Swapping residues in a nanobody against an AsnC-type protein

The starting design is a 123-residue nanobody set against a helical patch and a neighbouring strand of its target, an HTH asnC-type domain-containing protein from Pseudomonadota.

Target sequence: MNDLDRTDLKILRELAQDGRLGWRELAERINLTLTPTLRRVRRLEEEGYIQGYAARLDEGRLAGRMIAFVSVTLASQAEDVISRFEEQIALAPEVMSCFLMTGDADYSLRVVVRDLDDYHQFLTRTLTRIPGVAHIKSSFALKSILQRNAPPL

Starting nanobody: QVQLQESGGGLVQAGSSLRLACAATGSIYSIFIFGWYRQAPGKQRGMVAIINEDGEAFYADSVKGRFTISRDNAKNTVYLQMNSLKPEDTATYYCHAFVLTLRGGGFEAEHYWGQGTQVTVSS

The predicted pose of the binder on its target:
Amino acid sequence: MNDLDRTDLKILRELAQDGRLGWRELAERINLTLTPTLRRVRRLEEEGYIQGYAARLDEGRLAGRMIAFVSVTLASQAEDVISRFEEQIALAPEVMSCFLMTGDADYSLRVVVRDLDDYHQFLTRTLTRIPGVAHIKSSFALKSILQRNAPPL
Amino acid sequence: QVQLQESGGGLVQAGSSLRLACAATGSIYSIFIFGWYRQAPGKQRGMVAIINEDGEAFYADSVKGRFTISRDNAKNTVYLQMNSLKPEDTATYYCHAFVLTLRGGGFEAEHYWGQGTQVTVSS
């Protein structure tokens, strides 16, 4: 954060709200001309503060309205078991996030599917076929209250 | 609670056939993987055959073409038809299942094992 000034933070806030914002309009909002604005954006991209730009998609309409939070316990903590699990999870498009956890389970997944049959197919075809999976516990979200796109800036 | 009960083991001569059965009982929503493992004296337990919920089967190389696995989802039972038995097939055969249960309003999946049934093939 030592390399970010107030103008850099304002750029990040504006682009977090609208990644398709034109560079001229961005310049106006931060009280700069076009050239210094582009230089700052390019630096923020090069330094990794901006990791990219992507459309925000309606997950429920496109992928499904059922969200499962899935706790997975592996049979061992051997490096090859862990690596194989993580590799296979990365290939599963239904898995929206995967975290290595403290506590009783090893991983926590957020899985998006259309319905319970679709979730059962995910378990059958993907999760239970990964070597070393010892225990799976699923809970379903009843309501999505809050999902933020960007950190506080 | 889920229990697996094997049946159909015994003593047979080489070249004979046996059919093993394993019934799963308890609070079962579905069984993802159902199958058979075996352990011969002095060896580690190894997979013999498994069958997924959709009927896709996988076999150890040593039993391909001789053994056939099948399952009856209505009865929660898996079968192993063992033809052209060899003395090398002598082992304790264990039923295995990866079972989905409903607990406390959520789904849980875990592995279960039977007590084992002895298959002895004499030359």

Numbering is sequential along each chain, with no antibody scheme. The binder's CDR1 and CDR2 loops meet the target's helical residues from His120 to Arg129. CDR3 runs along the strand, where binder Phe107 and Ala109 form backbone hydrogen bonds with target Ser138 and Ile136. All structures and effects here come from computational prediction, not measurement.

Problem 1. Binder Phe32 rests against target His120, Leu123, Thr124 and Thr128, and binder Glu110 against target His135. Is the Phe32→Leu + Glu110→Asp variant predicted to bind more strongly?

Solution. No, it is predicted to bind more weakly, and the start remains the running best. Both side chains shrink, but with no reliable placement of the variant, contacts cannot explain the drop.

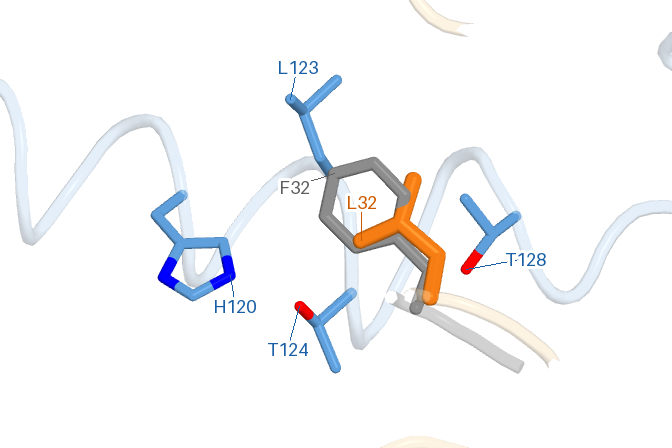
Phe32→Leu, with the old side chain gray, the new one orange, and target His120, Leu123, Thr124 and Thr128 blue. These views use one predicted model apiece and draw its polar contacts as dashes; the text goes by what most predictions agree on, which may be fewer bonds.

Problem 2. Binder Phe32 covers the helical patch, and Leu100 in CDR3 also touches target Leu123. Does Phe32→Ile + Leu100→Tyr cost any predicted binding?

Solution. Yes, much predicted binding is lost, and both swaps are discarded. The variant's position on the target is uncertain, and this trial cannot separate their effects.

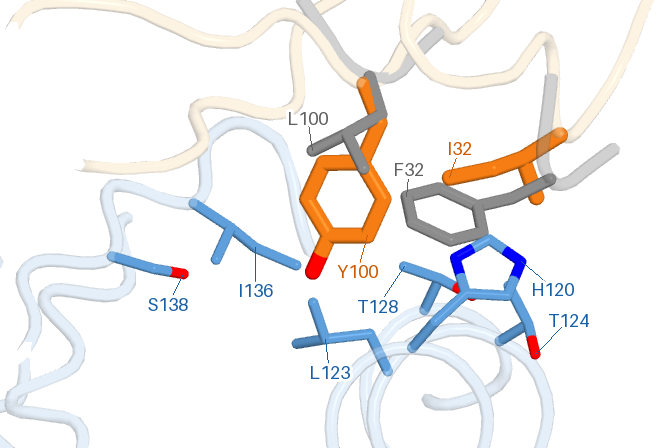
Phe32→Ile + Leu100→Tyr, with target His120, Leu123, Thr124, Thr128, Ile136 and Ser138.

Problem 3. Binder Asn52, in CDR2, only grazes target Arg129. In which direction does Asn52→Tyr shift modelled affinity?

Solution. Upward; modelled affinity rises greatly, making this the running best. Tyr52 now lies against target Arg129, probably because an aromatic ring offers arginine a broad surface that the short asparagine cannot.

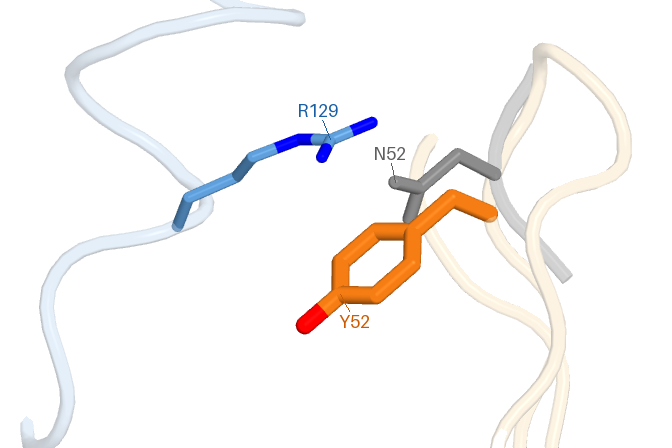
Asn52→Tyr beside target Arg129.

Problem 4. Binder Tyr52 contacts target Arg129, while Gly105 in CDR3 has no consistent partner. Is the computed effect of Tyr52→Lys + Gly105→Ala on affinity positive, negative, or null?

Solution. Strongly negative, so Tyr52 and Gly105 stay. No dependable structure emerges. Lysine may repel target Arg129, or alanine may restrict the loop's shape.

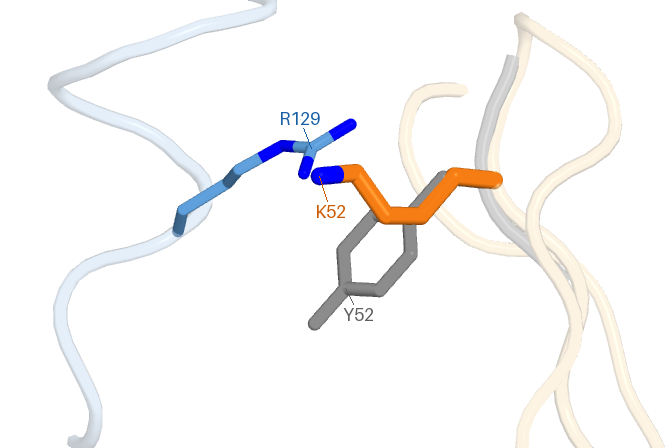
Tyr52→Lys near target Arg129, with the variant laid onto the earlier design's pose.

Problem 5. Binder Phe32, in CDR1, spans target His120, Leu123, Thr124 and Thr128. Is Phe32→Ile alone predicted to strengthen binding?

Solution. No, binding is predicted to weaken, and Phe32 stays. Isoleucine reaches only the two threonines, and binder Glu53 loses its hydrogen bond to target Thr124. The broad ring seems to cover this patch better than a smaller aliphatic group, consistent with both earlier trials here.

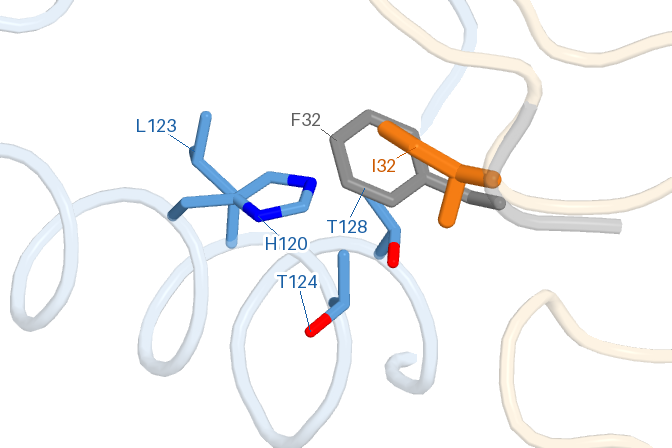
Phe32→Ile among target His120, Leu123, Thr124 and Thr128.

Problem 6. Binder Ile33, in CDR1, brushes target Thr128. His111 in CDR3 touches target Ala134 and hydrogen-bonds to the backbone of target Val133. Does Ile33→Ser + His111→Asn cost anything in modelled binding?

Solution. Yes, modelled binding falls, and neither swap is kept. Ser33 makes no lasting contact, and Asn111 bonds to the backbone of target Ala134 instead. Binder Phe98 and Glu108 gain packing against target Ala134 and His135, respectively. Losing the histidine ring may matter, but so may losing isoleucine's bulk.

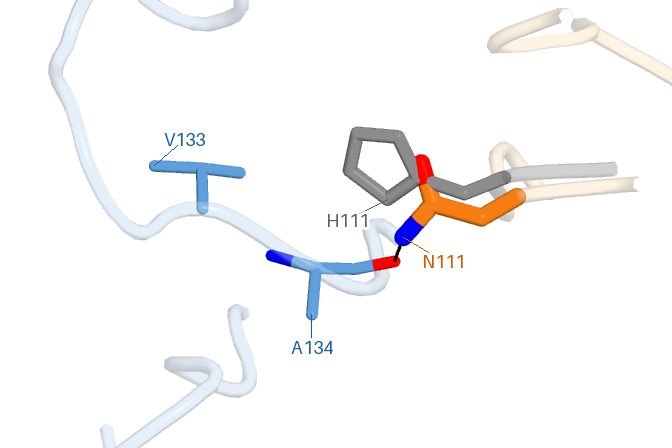
His111→Asn beside target Val133 and Ala134.

Problem 7. Binder Ser30, in CDR1, hydrogen-bonds to target His120, and Gly106 in CDR3 skims target Ser138. Which way does Ser30→Gly + Gly106→Gln move predicted affinity?

Solution. Neither way; predicted affinity is about unchanged, and the running best stands. Gln106 touches target Lys137 and hydrogen-bonds to Ser139, while binder Glu53 gains packing against target His120. However, Gly30 loses its contact, and binder Leu100 and Phe107 release target Leu123 and Leu116. Gains and losses may cancel.

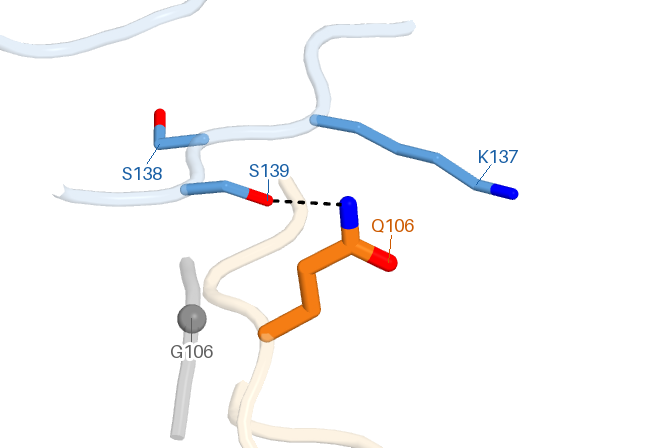
Gly106→Gln with target Lys137, Ser138 and Ser139.

Problem 8. Binder Ala109 nestles against target Ile136 and pairs with its backbone, while binder Glu110 touches target His135. Is the expected effect of Ala109→Met + Glu110→Arg on affinity positive, negative, or null?

Solution. Negative by a wide margin, so both are dropped. Met109 keeps the old contacts and adds target Leu123 and Thr128. Arg110 still touches target His135, joined by binder Glu108, while binder Glu53 loses its bond to target Thr124. These contacts do not explain so large a fall; crowding or the reversed charge might.

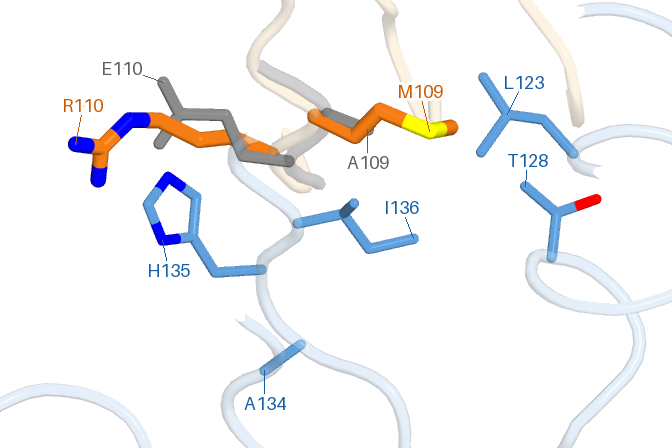
Ala109→Met + Glu110→Arg, with target Leu123, Thr128, His135 and Ile136.

Problem 9. Binder Leu100 touches target Leu123, and binder Glu108 hydrogen-bonds to target His135 while leaning on Lys137. Is the Leu100→Ser + Glu108→Ile variant predicted to bind more strongly?

Solution. No, it appears comparable and is not adopted. Ile108 lies against both of glutamate's former partners, Ser100 has no stable contact, and binder Ser30 loses its bond to target His120. Neither original side chain seems essential, though the swaps could offset each other.

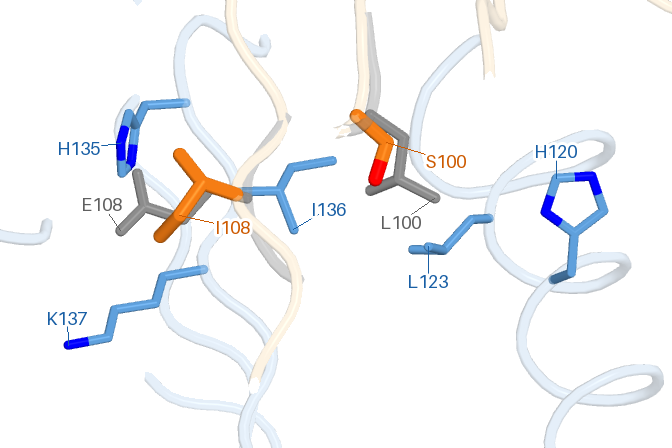
Leu100→Ser + Glu108→Ile, with target His120, Leu123, His135 and Lys137.

Problem 10. Binder Gly106 scarcely reaches target Ser138, and binder Glu108 meets target His135 and Lys137. Does Gly106→Glu + Glu108→Tyr cost any computed binding?

Solution. No, it gains computed binding and becomes the running best. Glu106 forms a salt bridge with target Lys137 and a hydrogen bond with Ser139, while Tyr108 rests on target His135 and Lys137. Plausibly the acid matches lysine's charge while the ring covers its hydrocarbon stem, though neither swap is tested alone.

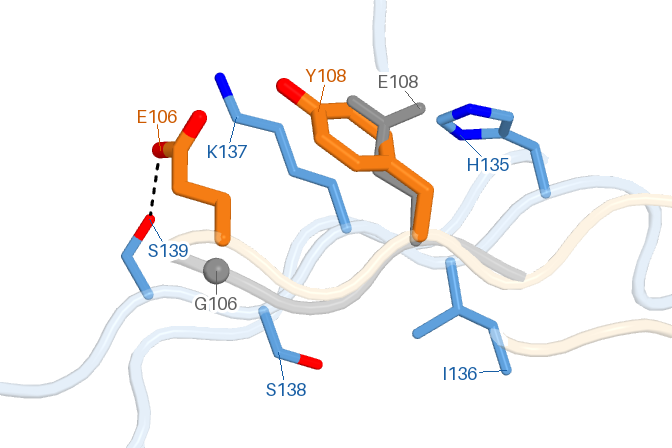
Gly106→Glu + Glu108→Tyr along target His135 through Ser139.

Problem 11. Binder Ser30 bonds to target His120, and binder Tyr108 covers target His135 and Lys137. In which direction does Ser30→Ala + Tyr108→Arg shift expected affinity?

Solution. Downward; affinity is expected to drop, and the running best is unchanged. Ala30 hardly meets target His120, and Arg108 retains only Lys137. Binder Glu106 loses its salt bridge and hydrogen bond, perhaps because the added positive charge disturbs its pairing with the lysine.

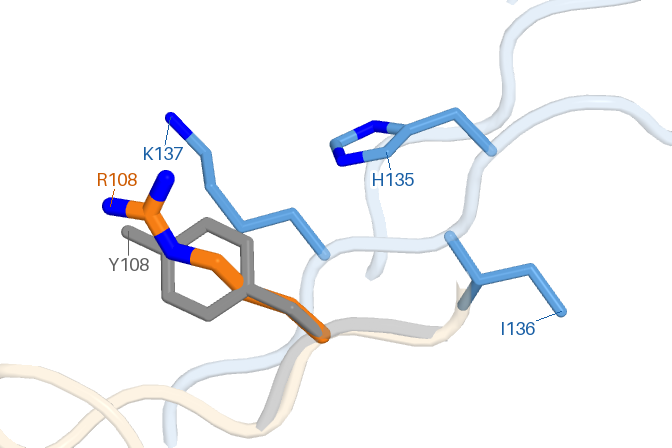
Tyr108→Arg beside target His135, Ile136 and Lys137.

Problem 12. Binder Phe107 sits against target Leu116 and Phe140, and binder Glu110 now both touches and hydrogen-bonds to target His135. Is the predicted effect of Phe107→Asn + Glu110→Gln on affinity positive, negative, or null?

Solution. Sharply negative, and neither swap carries forward. Asn107 keeps only the backbone bond to target Ser138, and Gln110 touches target His135 without bonding. Binder Ser30, Leu100 and Tyr108 each lose an interaction, although Phe98 gains one with target Ile136. A small polar amide probably suits the hydrophobic patch poorly, but neutralizing Glu110 may contribute.

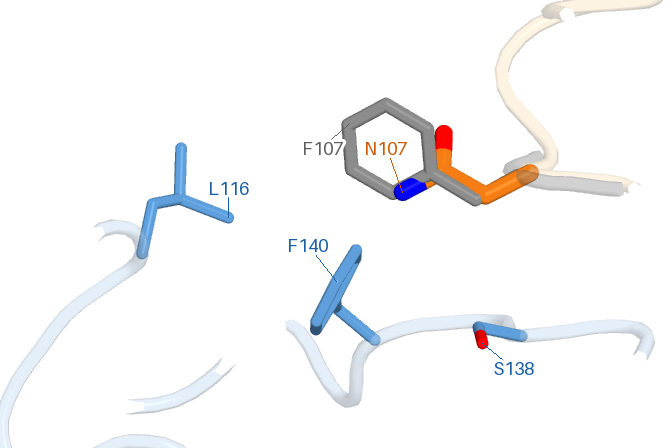
Phe107→Asn with target Leu116, Ser138 and Phe140.

Problem 13. Binder Glu53, in CDR2, hydrogen-bonds to target His120 and Thr124, and binder Phe107 contacts target Leu116 and Phe140. Is the Glu53→Leu + Phe107→Trp variant predicted to bind more strongly?

Solution. Yes, the prediction is for stronger binding, and this becomes the running best. Trp107 keeps phenylalanine's contacts and adds target Tyr119, His120 and Leu123, the last of which binder Leu100 releases. Leu53 rests on target Thr124, while binder Tyr29 and Glu106 gain packing against target His120 and Ser139. Wider nonpolar coverage may explain the gain, but the credit cannot be divided.

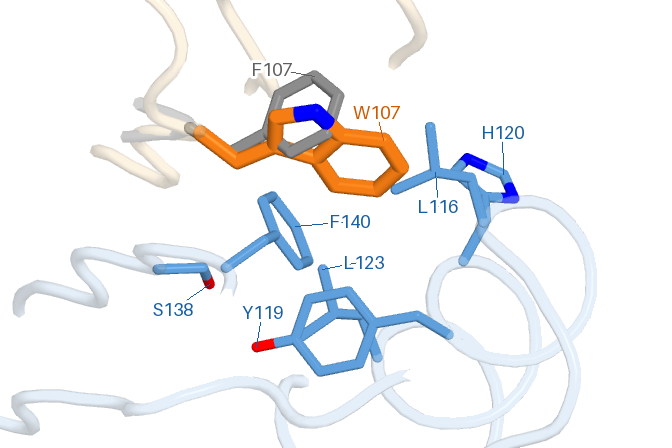
Phe107→Trp among target Leu116, Tyr119, His120, Leu123 and Phe140.

Problem 14. Binder Tyr29, in CDR1, touches target His120, and binder Ala109 pairs with target Ile136. Does Tyr29→His + Ala109→Tyr cost anything in predicted binding?

Solution. Yes, predicted binding falls steeply, so both are rejected. There is no trustworthy pose to inspect. Both trials that enlarge Ala109 fare badly, suggesting limited room beside the strand, although each includes another swap.

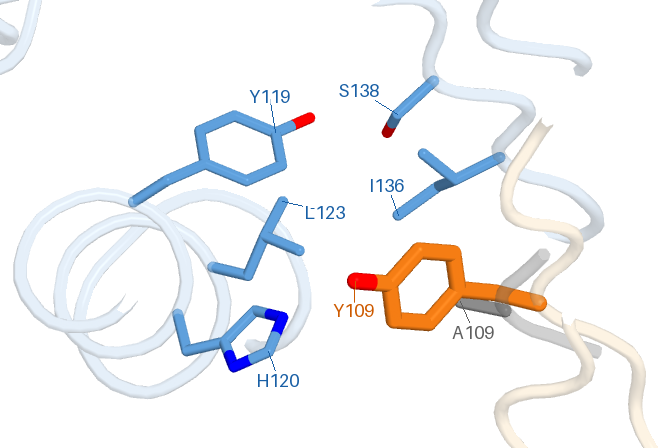
Ala109→Tyr with target Tyr119, His120, Leu123, Ile136 and Ser138.

Problem 15. Binder Trp107 contacts target Leu116, Tyr119, His120, Leu123 and Phe140. Which way does Trp107→Met shift modelled affinity?

Solution. Neither way; modelled affinity roughly holds, and Trp107 stays. Met107 retains target Leu116, Tyr119 and Phe140 and the backbone bond to Ser138. Binder Ser30 and Leu100 take up packing against target His120 and Leu123. A sizeable hydrophobic side chain apparently suffices here, even without a ring.

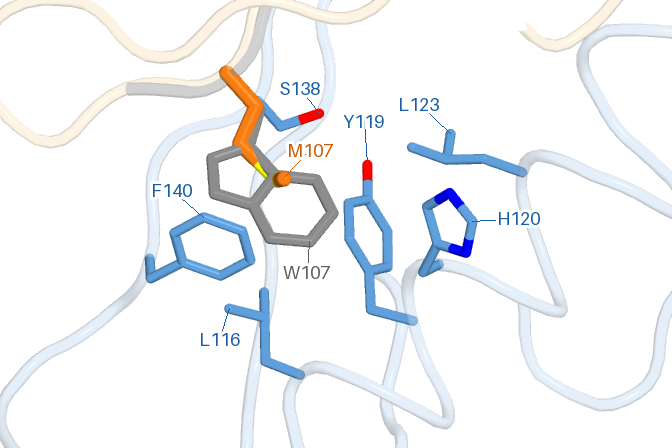
Trp107→Met among target Leu116, Tyr119, His120, Leu123 and Phe140.

The best design overall comes from trial 13 and carries Asn52→Tyr + Glu53→Leu + Gly106→Glu + Phe107→Trp + Glu108→Tyr. It is predicted to bind far better than the start, with a confidently modelled interface.

Final sequence: QVQLQESGGGLVQAGSSLRLACAATGSIYSIFIFGWYRQAPGKQRGMVAIIYLDGEAFYADSVKGRFTISRDNAKNTVYLQMNSLKPEDTATYYCHAFVLTLRGGEWYAEHYWGQGTQVTVSS

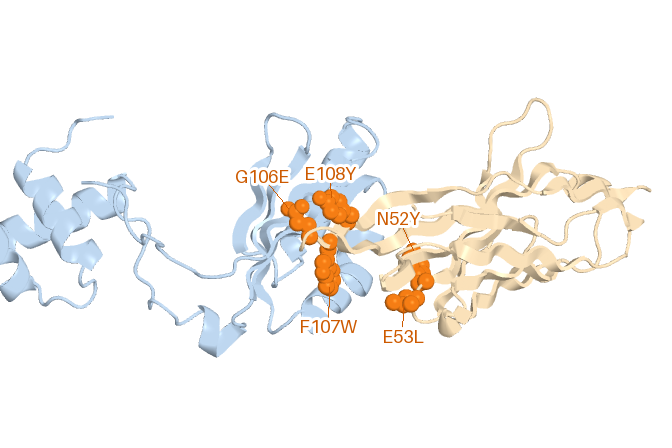
The whole final complex, with the target pale blue, the binder pale orange, and side chains that differ from the start as orange spheres.

Against the target's helical patch, the predictions favor aromatic rings at two binder positions: Phe32 across target His120, Leu123, Thr124 and Thr128, and Tyr52 against target Arg129. Single swaps support both. Binder Asp54 and Glu56 also form salt bridges with that arginine in the final model.

Along the strand, they favor a CDR3 that keeps its backbone pairing at 107 and 109, with a large hydrophobic residue at 107 and a small one at 109. Glu106 with Tyr108 is favored around target Lys137, and Leu53 is favored together with Trp107, each supported only as a pair. Binder Glu110 and His111 are best retained beside target Val133 through His135.

The predictions disfavor a smaller aliphatic residue at binder position 32. Less certainly, since these swaps come in pairs, they also disfavor positive charge at 52, 108 or 110, a small polar residue at 107, and bulk at 109.